Redesigning an antibody Fv against PilT

The target was the pilus retraction motor protein PilT from Pseudomonadota, possibly a single domain of it: MRLLLDTHVLLWWLGDSPRLGPKARACFQRNDDELYASIVSLWEVAIKSRTGKIDATASLVAAHLADSAIPILPVELGHLNLLEQLPLIHRDPFDRMLVAQSLALSATIMTDDAMIGAYGVPTIAARE

The starting Fv, numbered sequentially along each chain, was: VH: QVQLVQSGAEVKKPGASVKVSCKASGYTFTSQKINWMRQAPGQGLEWMGWILVRYGRTTYADKFQGRVTFTLDTSISTAYMELSRLRSDDTAVYYCARFYLSLRSPKYGLDIWGQGTLVTVSS VL: DVVMTQSPLSLPVTLGQPASISCRSSQSLDKNGGIILLHWYLQKPGQSPQLLIYLVSNRASGVPDRFSGSGSGTDFTLKISRVEAEDVGVYYCMQMMHHPKTFGQGTKLEIK

Backbone model:
Amino acid sequence: MRLLLDTHVLLWWLGDSPRLGPKARACFQRNDDELYASIVSLWEVAIKSRTGKIDATASLVAAHLADSAIPILPVELGHLNLLEQLPLIHRDPFDRMLVAQSLALSATIMTDDAMIGAYGVPTIAARE
Amino acid sequence: QVQLVQSGAEVKKPGASVKVSCKASGYTFTSQKINWMRQAPGQGLEWMGWILVRYGRTTYADKFQGRVTFTLDTSISTAYMELSRLRSDDTAVYYCARFYLSLRSPKYGLDIWGQGTLVTVSS
Amino acid sequence: DVVMTQSPLSLPVTLGQPASISCRSSQSLDKNGGIILLHWYLQKPGQSPQLLIYLVSNRASGVPDRFSGSGSGTDFTLKISRVEAEDVGVYYCMQMMHHPKTFGQGTKLEIK
Repeated sequence: MRLLLDTHVLLWWLGDSPRLGPKARACFQRNDDELYASIVSLWEVAIKSRTGKIDATASLVAAHLADSAIPILPVELGHLNLLEQLPLIHRDPFDRMLVAQSLALSATIMTDDAMIGAYGVPTIAARE
Repeated sequence: QVQLVQSGAEVKKPGASVKVSCKASGYTFTSQKINWMRQAPGQGLEWMGWILVRYGRTTYADKFQGRVTFTLDTSISTAYMELSRLRSDDTAVYYCARFYLSLRSPKYGLDIWGQGTLVTVSS
Repeated sequence: DVVMTQSPLSLPVTLGQPASISCRSSQSLDKNGGIILLHWYLQKPGQSPQLLIYLVSNRASGVPDRFSGSGSGTDFTLKISRVEAEDVGVYYCMQMMHHPKTFGQGTKLEIK
């Protein structure tokens, strides 16, 4: 299956965080599951690293993704078209782009954010 | 002290399999990747793949796909490489090496290598 | 596969003199204009390889400052400002940007 990781789950995966629960770990142990990151998550890291809210740099995150053979999805026009059709459930532009990209990729989002689930896309909880 | 200790030399016949062990000590085994390389006599280094120890997730170089399997026994901090359907051109020294990860600072690369395991394939 | 081509393959050097080793990749390693996963290793006679330089130009722990790395794109260089007897061995460049990860053929450094 295709799994798109939200920003915190991505950082937990890369850092081997104990916060990842059994369901998330089971997904990561399957070699035929395709893991994806979004350029929007790297954007969020870059912004929040500067304010101290995230203890990582976007360039180091990108280096580890390349080493781990995890593709970084760019923003494409088709993603923007899907974004324009999303209901206005909340204002987080990072989350809304992840939802649009998950629809375009037919991917499940791994996230603990209930607001992402409210869009009706497939999700897997990271801490469970 | 941080180290990787590999199993001893092996002599095998063509068509057999070999399983090389790599035991870690002096660091938290589950927080790192283990890479496997080989070096044929008088030749350079060849990357075979890695295993992400915490999850058991593997990546193999295409050349070895279908013949190599990486496994773990985390209770004894040990990684294994098994190579099947051995040929004479599989004669090499096989190395394990750990890959260190930091998201804050640029510490990077295969920083600790095992001592190597000679596998000889001859009839 | 990304081919890593080292030059020279054999490098006899007089003690105290500089040495330079070139490594060229068949594809650019500047994938995102960011970090370049290009590393250098030394394999001393009878030993396992050891990390010298990571991410083009960073010295690994315990590596003397006479070693330096540079480069971008497809062209990378390892320099030793003053060769010492302990520097004898085979030097490898390695790229980890593209699958599969690949090494150069090696450069054997010897004292004349």

Nothing was measured at the bench, and every structure and effect on binding here is a computed prediction.

In the first trial, heavy-chain Arg104Asp, the binder's predicted hold on the target was far weaker. This CDR-H3 arginine had rested against target Asp55 and formed a salt bridge with it. The aspartate variant could not be placed reliably, but the likely cause was that reversing the charge turned an attraction into a repulsion. The starting design remained the incumbent.

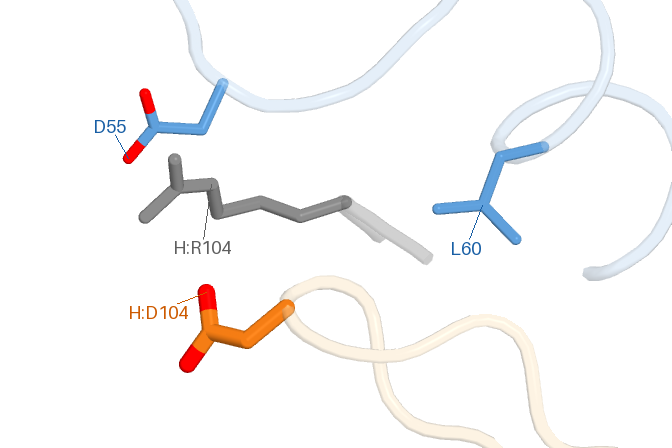
Heavy-chain Arg104Asp, with the old side chain in gray, the new one in orange, and target Asp55 and Leu60 in blue. Throughout, dashed lines are the polar contacts of just the one model drawn; the text follows the consensus of the predictions, so the two can differ.

Given heavy-chain Arg57Lys and Ser102Gln together in trial 2, the model expected greatly diminished binding. Arg57 in CDR-H2 had hydrogen-bonded to the target backbone at Phe28, Arg30 and Asp33 while lying against Leu35. Ser102 in CDR-H3 had used its own backbone to bond to target His64. With no trustworthy structure of the variant, this trial alone could not divide the blame.

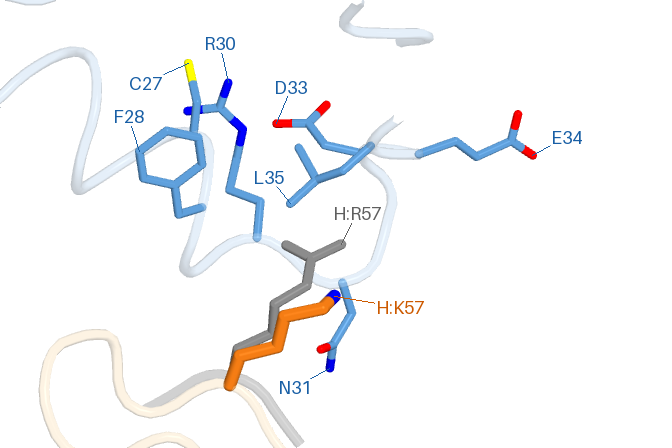
Heavy-chain Arg57Lys beside target Phe28, Arg30, Asp33 and Leu35.

With light-chain Met97Gln in trial 3, predicted binding more or less stayed put. The CDR-L3 methionine had only grazed target Ala66, and glutamine made no lasting contact, so there seemed little to lose. Heavy-chain Tyr55 picked up a contact with target Gln29, but the change was not kept.

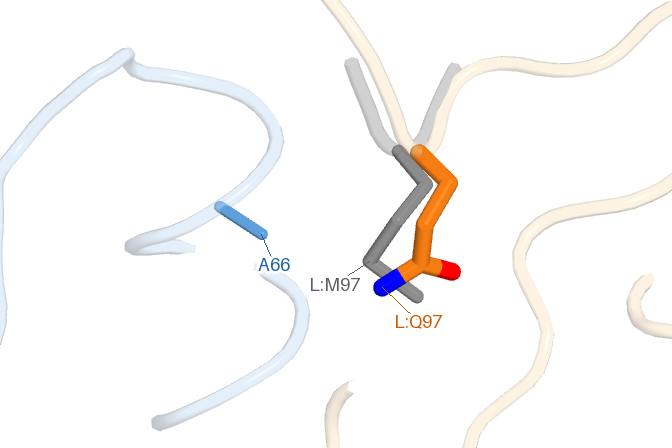
Light-chain Met97Gln near target Ala66.

Modelling heavy-chain Thr58Glu in trial 4 suggested much poorer binding. This CDR-H2 threonine had hydrogen-bonded to target Asn31 through both its backbone and its side chain. The variant's position was uncertain, but a long, charged glutamate probably could not reproduce the close fit of a short hydroxyl-bearing residue.

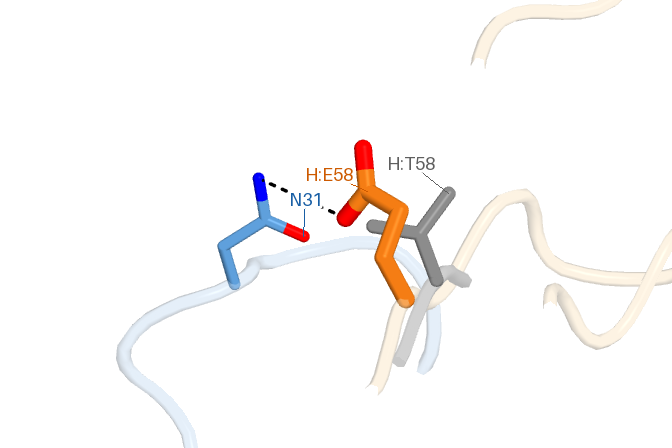
Heavy-chain Thr58Glu next to target Asn31.

Relative to the incumbent, heavy-chain Arg54Leu in trial 5 made the computed interaction far weaker. Arg54 in CDR-H2 had sat near the like charge of target Arg25, but it had also leaned on target Asp16 and hydrogen-bonded to that residue's backbone. No dependable complex emerged with leucine. Losing the polar attachment apparently cost more than any relief from repulsion.

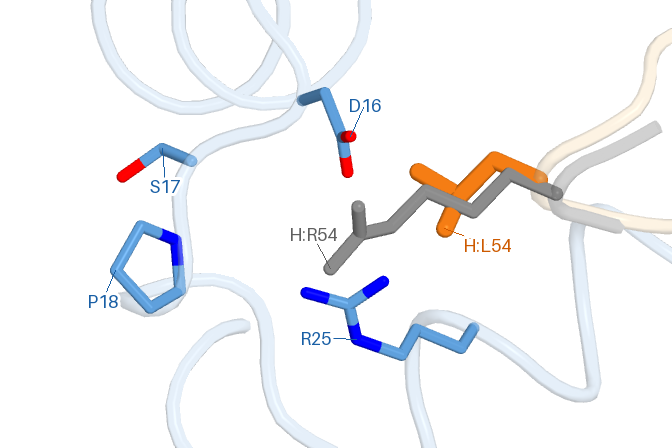
Heavy-chain Arg54Leu with target Asp16, Ser17, Pro18 and Arg25.

In the heavy-chain Tyr55Gln variant of trial 6, the modelled hold on the target was about unchanged. The CDR-H2 ring had nestled against target Trp13, Arg25 and Phe28. Glutamine still touched Trp13, hydrogen-bonded to it, and bonded through its backbone to target Gln29. Heavy-chain Ser31 and Lys33 also gained packing against target Asp16 and Ser68, respectively. These gains may have offset the lost ring, but tyrosine stayed.

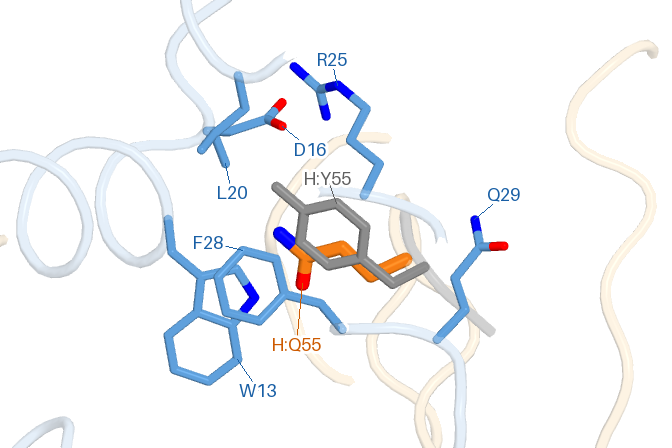
Heavy-chain Tyr55Gln among target Trp13, Arg25, Phe28 and Gln29.

Given heavy-chain Ser102Thr in trial 7, binding was expected to be essentially unaltered. The backbone hydrogen bond to target His64 gave way to a faint touch on target Leu60, against which heavy-chain Pro106 now also settled. The loop seemed to trade one contact for another, and serine was retained.

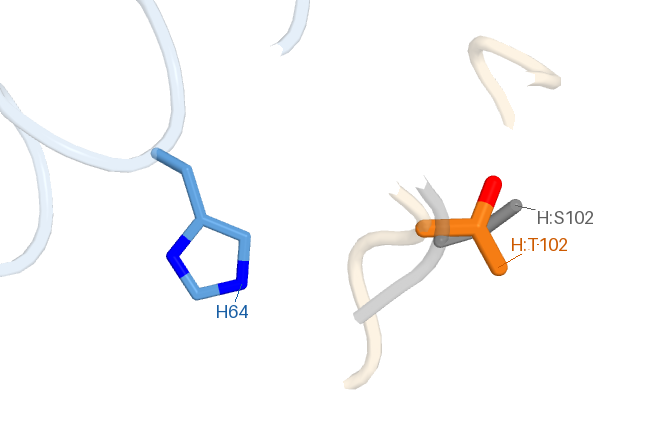
Heavy-chain Ser102Thr beside target His64.

With heavy-chain Leu101Arg in trial 8, predicted binding went down. The CDR-H3 leucine had lain against target His64, and the arginine variant had no convincing placement. With target Trp13 and Leu14 nearby, this spot was plausibly too hydrophobic to repay stripping water from a charged group.

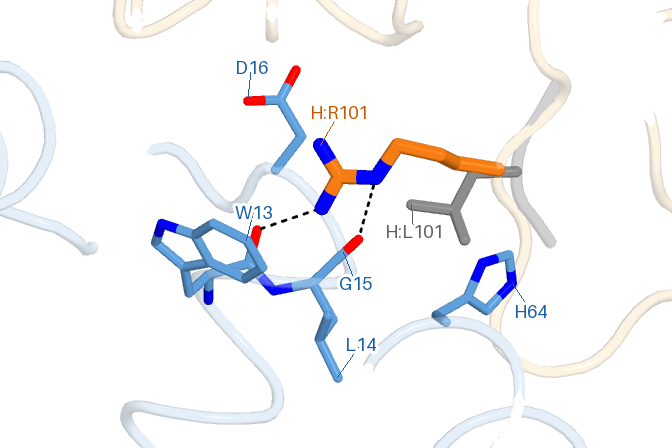
Heavy-chain Leu101Arg near target Trp13, Leu14, Asp16 and His64.

Modelling heavy-chain Arg57Lys alone in trial 9 suggested far poorer binding, so this change was enough for a large loss without Ser102Gln. Again the complex was not well defined. Lysine kept the charge, but its single amine presumably could not span the target backbone at Phe28, Arg30 and Asp33 as arginine's broad, flat guanidinium had.

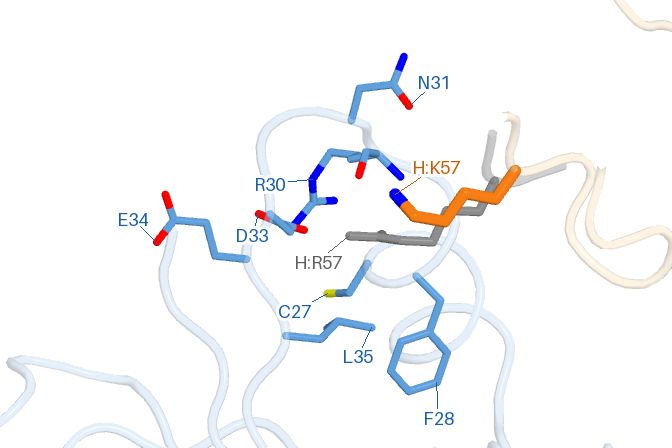
Heavy-chain Arg57Lys with target Phe28, Arg30, Asn31, Asp33 and Leu35.

Compared with the incumbent, light-chain Ile35Asn in trial 10 made the predicted interaction weaker. This CDR-L1 isoleucine had covered Ser59, Leu60 and Ala63 on a target helix. Where asparagine would sit was unclear, but a polar amide was probably a poor match for that largely nonpolar patch.

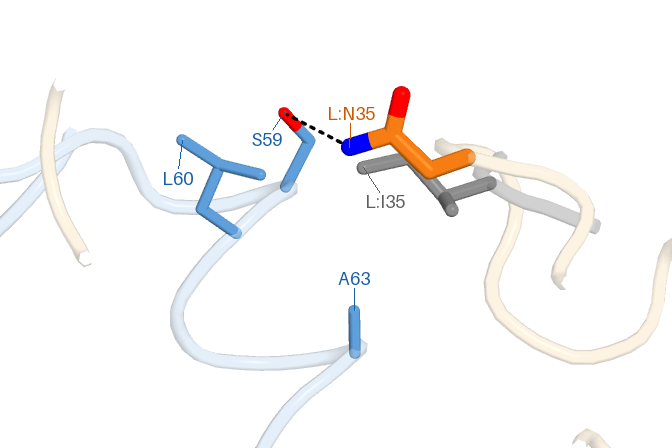
Light-chain Ile35Asn beside target Ser59, Leu60 and Ala63.

In the heavy-chain Tyr108Phe variant of trial 11, the binder's computed hold was stronger. The CDR-H3 tyrosine had merely brushed target Ala63, whereas phenylalanine sat against Leu60, Ala63 and His64. Dropping the hydroxyl may have let the ring approach the helix without burying a polar group. Heavy-chain Phe99 and Leu103 gained contacts with target His64 and Leu11, respectively, and light-chain Lys101 formed a salt bridge with target Asp67, although heavy-chain Arg104 lost its packing against target Asp55. This design became the incumbent.

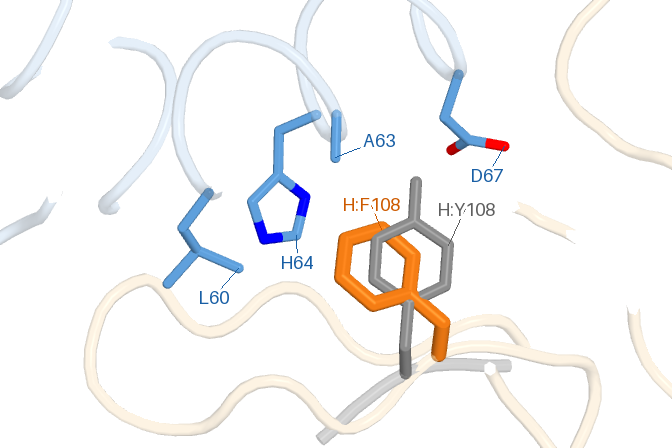
Heavy-chain Tyr108Phe with target Leu60, Ala63, His64 and Asp67.

Given light-chain Met97Gln again in trial 12, now alongside heavy-chain Phe108, the model expected improved binding. Both methionine and glutamine only skimmed target Ala66, so the contacts did not explain the gain. The change was carried forward, and its earlier neutral result suggested that its effect might depend on the surrounding design.

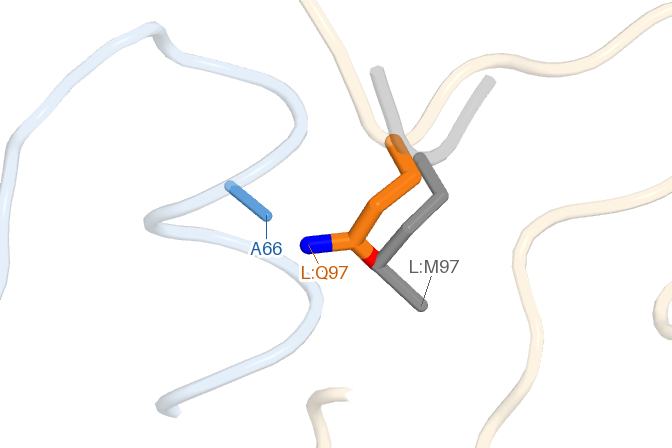
Light-chain Met97Gln next to target Ala66.

With heavy-chain Arg57Met in trial 13, predicted binding stayed about level. Methionine gave up arginine's hydrogen bonds but fitted against target Trp13, Phe28 and Leu35. Nearby, heavy-chain Arg54 switched its bond from the backbone of target Leu14 to that of Asp16, one of several small rearrangements. Hydrophobic packing seemed able to replace the polar network, whereas lysine had perhaps supplied neither well. The incumbent kept arginine.

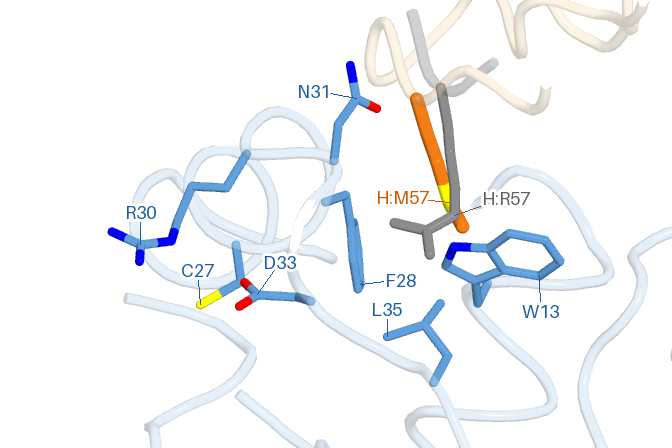
Heavy-chain Arg57Met among target Trp13, Phe28, Arg30, Asp33 and Leu35.

Modelling light-chain Lys101Tyr in trial 14 pointed to much poorer binding. This CDR-L3 lysine had held target Asp67 by a salt bridge and a hydrogen bond to its backbone. The variant gave no reliable arrangement, but a neutral ring could not replace the charge pairing, and its bulk may also have interfered.

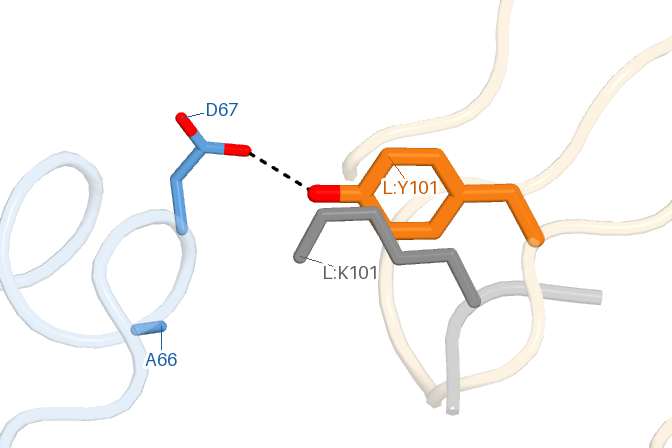
Light-chain Lys101Tyr near target Ala66 and Asp67.

Relative to the incumbent, heavy-chain Phe99Arg and Leu101Phe together in trial 15 made the modelled interaction stronger. In CDR-H3, Phe99 had rested on target His64 and Asp67. Arginine still touched Asp67, added a salt bridge to it, and hydrogen-bonded to His64. Phe101 exchanged leucine's contact with target His64 for the hydrophobic surface of Trp13 and Leu14.

Heavy-chain Leu103 also gained contacts with target Ala56 and His64, and heavy-chain Arg104 regained its salt bridge to target Asp55. In return, light-chain Lys101 lost its salt bridge to target Asp67, and heavy-chain Tyr55 its contact with target Arg25. Both changes made chemical sense, but neither was tried alone, so the credit belonged to the pair. Both entered the incumbent.

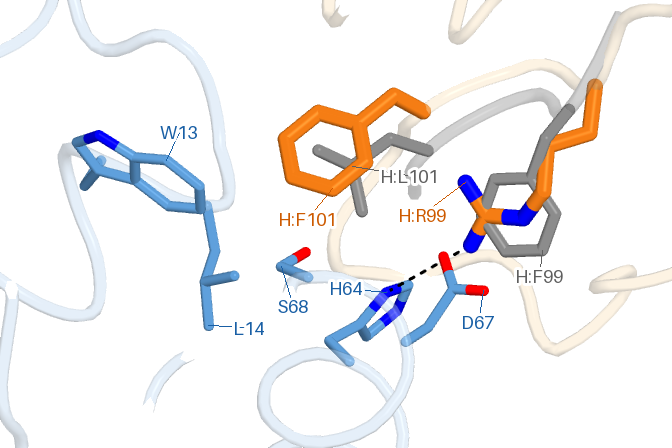
Heavy-chain Phe99Arg and Leu101Phe with target Trp13, Leu14, His64, Asp67 and Ser68.

In the light-chain Ile35Val variant of trial 16, the predicted hold on the target was weaker. Valine kept the contacts with target Ser59 and Ala63 but no longer reached Leu60, and heavy-chain Trp50 lost a hydrogen bond to the backbone of target Asp67. Taken with the asparagine result, this suggested that the position needed reach as well as hydrophobicity.

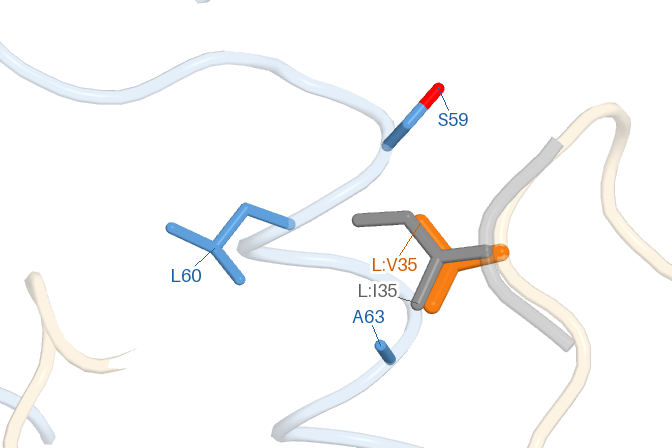
Light-chain Ile35Val beside target Ser59, Leu60 and Ala63.

Given light-chain Met96Lys in trial 17, the model expected roughly unaltered binding. The CDR-L3 methionine had made only glancing contact with target Ala66 and Asp67, while lysine formed a salt bridge with Asp67. Heavy-chain Tyr55 recovered its contact with target Arg25, but heavy-chain Trp50 lost its bond to the Asp67 backbone. That aspartate was already paired with heavy-chain Lys33 and Arg99, so another positive charge may have had little to add. The change was not kept.

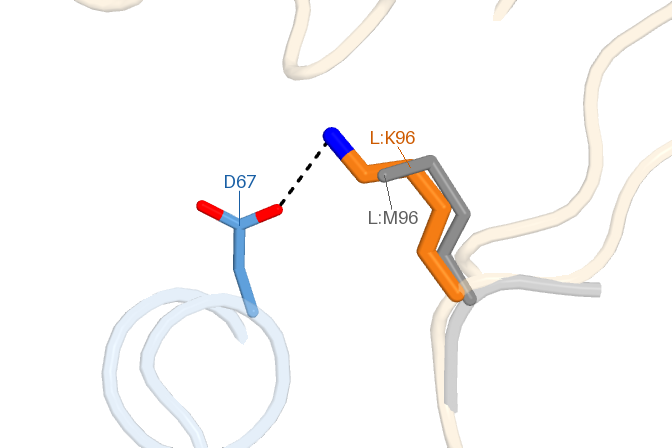
Light-chain Met96Lys next to target Asp67.

The best design overall carried heavy-chain Phe99Arg, Leu101Phe and Tyr108Phe with light-chain Met97Gln, and was predicted to bind far better than the starting Fv.

Its sequence was: VH: QVQLVQSGAEVKKPGASVKVSCKASGYTFTSQKINWMRQAPGQGLEWMGWILVRYGRTTYADKFQGRVTFTLDTSISTAYMELSRLRSDDTAVYYCARRYFSLRSPKFGLDIWGQGTLVTVSS VL: DVVMTQSPLSLPVTLGQPASISCRSSQSLDKNGGIILLHWYLQKPGQSPQLLIYLVSNRASGVPDRFSGSGSGTDFTLKISRVEAEDVGVYYCMQMQHHPKTFGQGTKLEIK

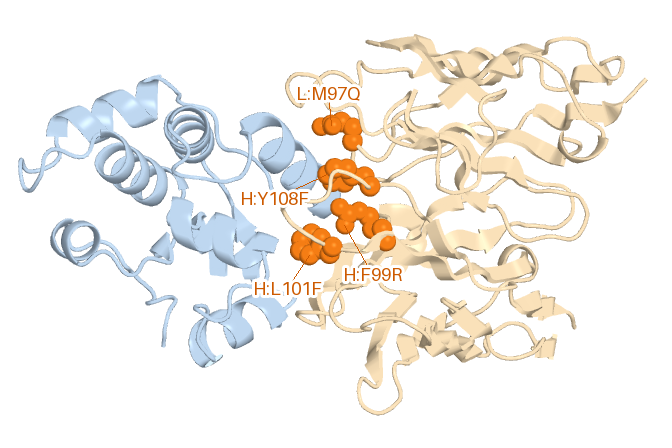
The whole final complex, with the target in pale blue, the binder in pale orange, and side chains that differ from the start as orange spheres.

For a binder to this surface of PilT, the predictions favored nonpolar cover along the target helix at Leu60 and Ala63, with phenylalanine at heavy-chain 108 and isoleucine at light-chain 35. They also favored a hydrophobic residue at heavy-chain 101, where phenylalanine faced target Trp13 and Leu14 and was tested only together with Arg99. Acidic target residues were best met with positive charge: Asp55 by heavy-chain Arg104, Asp16 by heavy-chain Arg54, and the Asp67 region by heavy-chain Lys33 and Arg99 with light-chain Lys101. Heavy-chain Thr58 suited target Asn31, while heavy-chain 57 accepted either arginine's hydrogen bonding or methionine's packing. Glutamine at light-chain 97 helped in the later background, for no visible reason.

The predictions argued against removing or reversing the charges at heavy-chain 54 and 104 or light-chain 101, and against putting lysine at heavy-chain 57, glutamate at 58 or arginine at 101. They also disfavored a shorter or polar residue at light-chain 35. Heavy-chain Tyr55Gln and Ser102Thr were tolerated without gain, as was an extra salt bridge to target Asp67 from light-chain 96.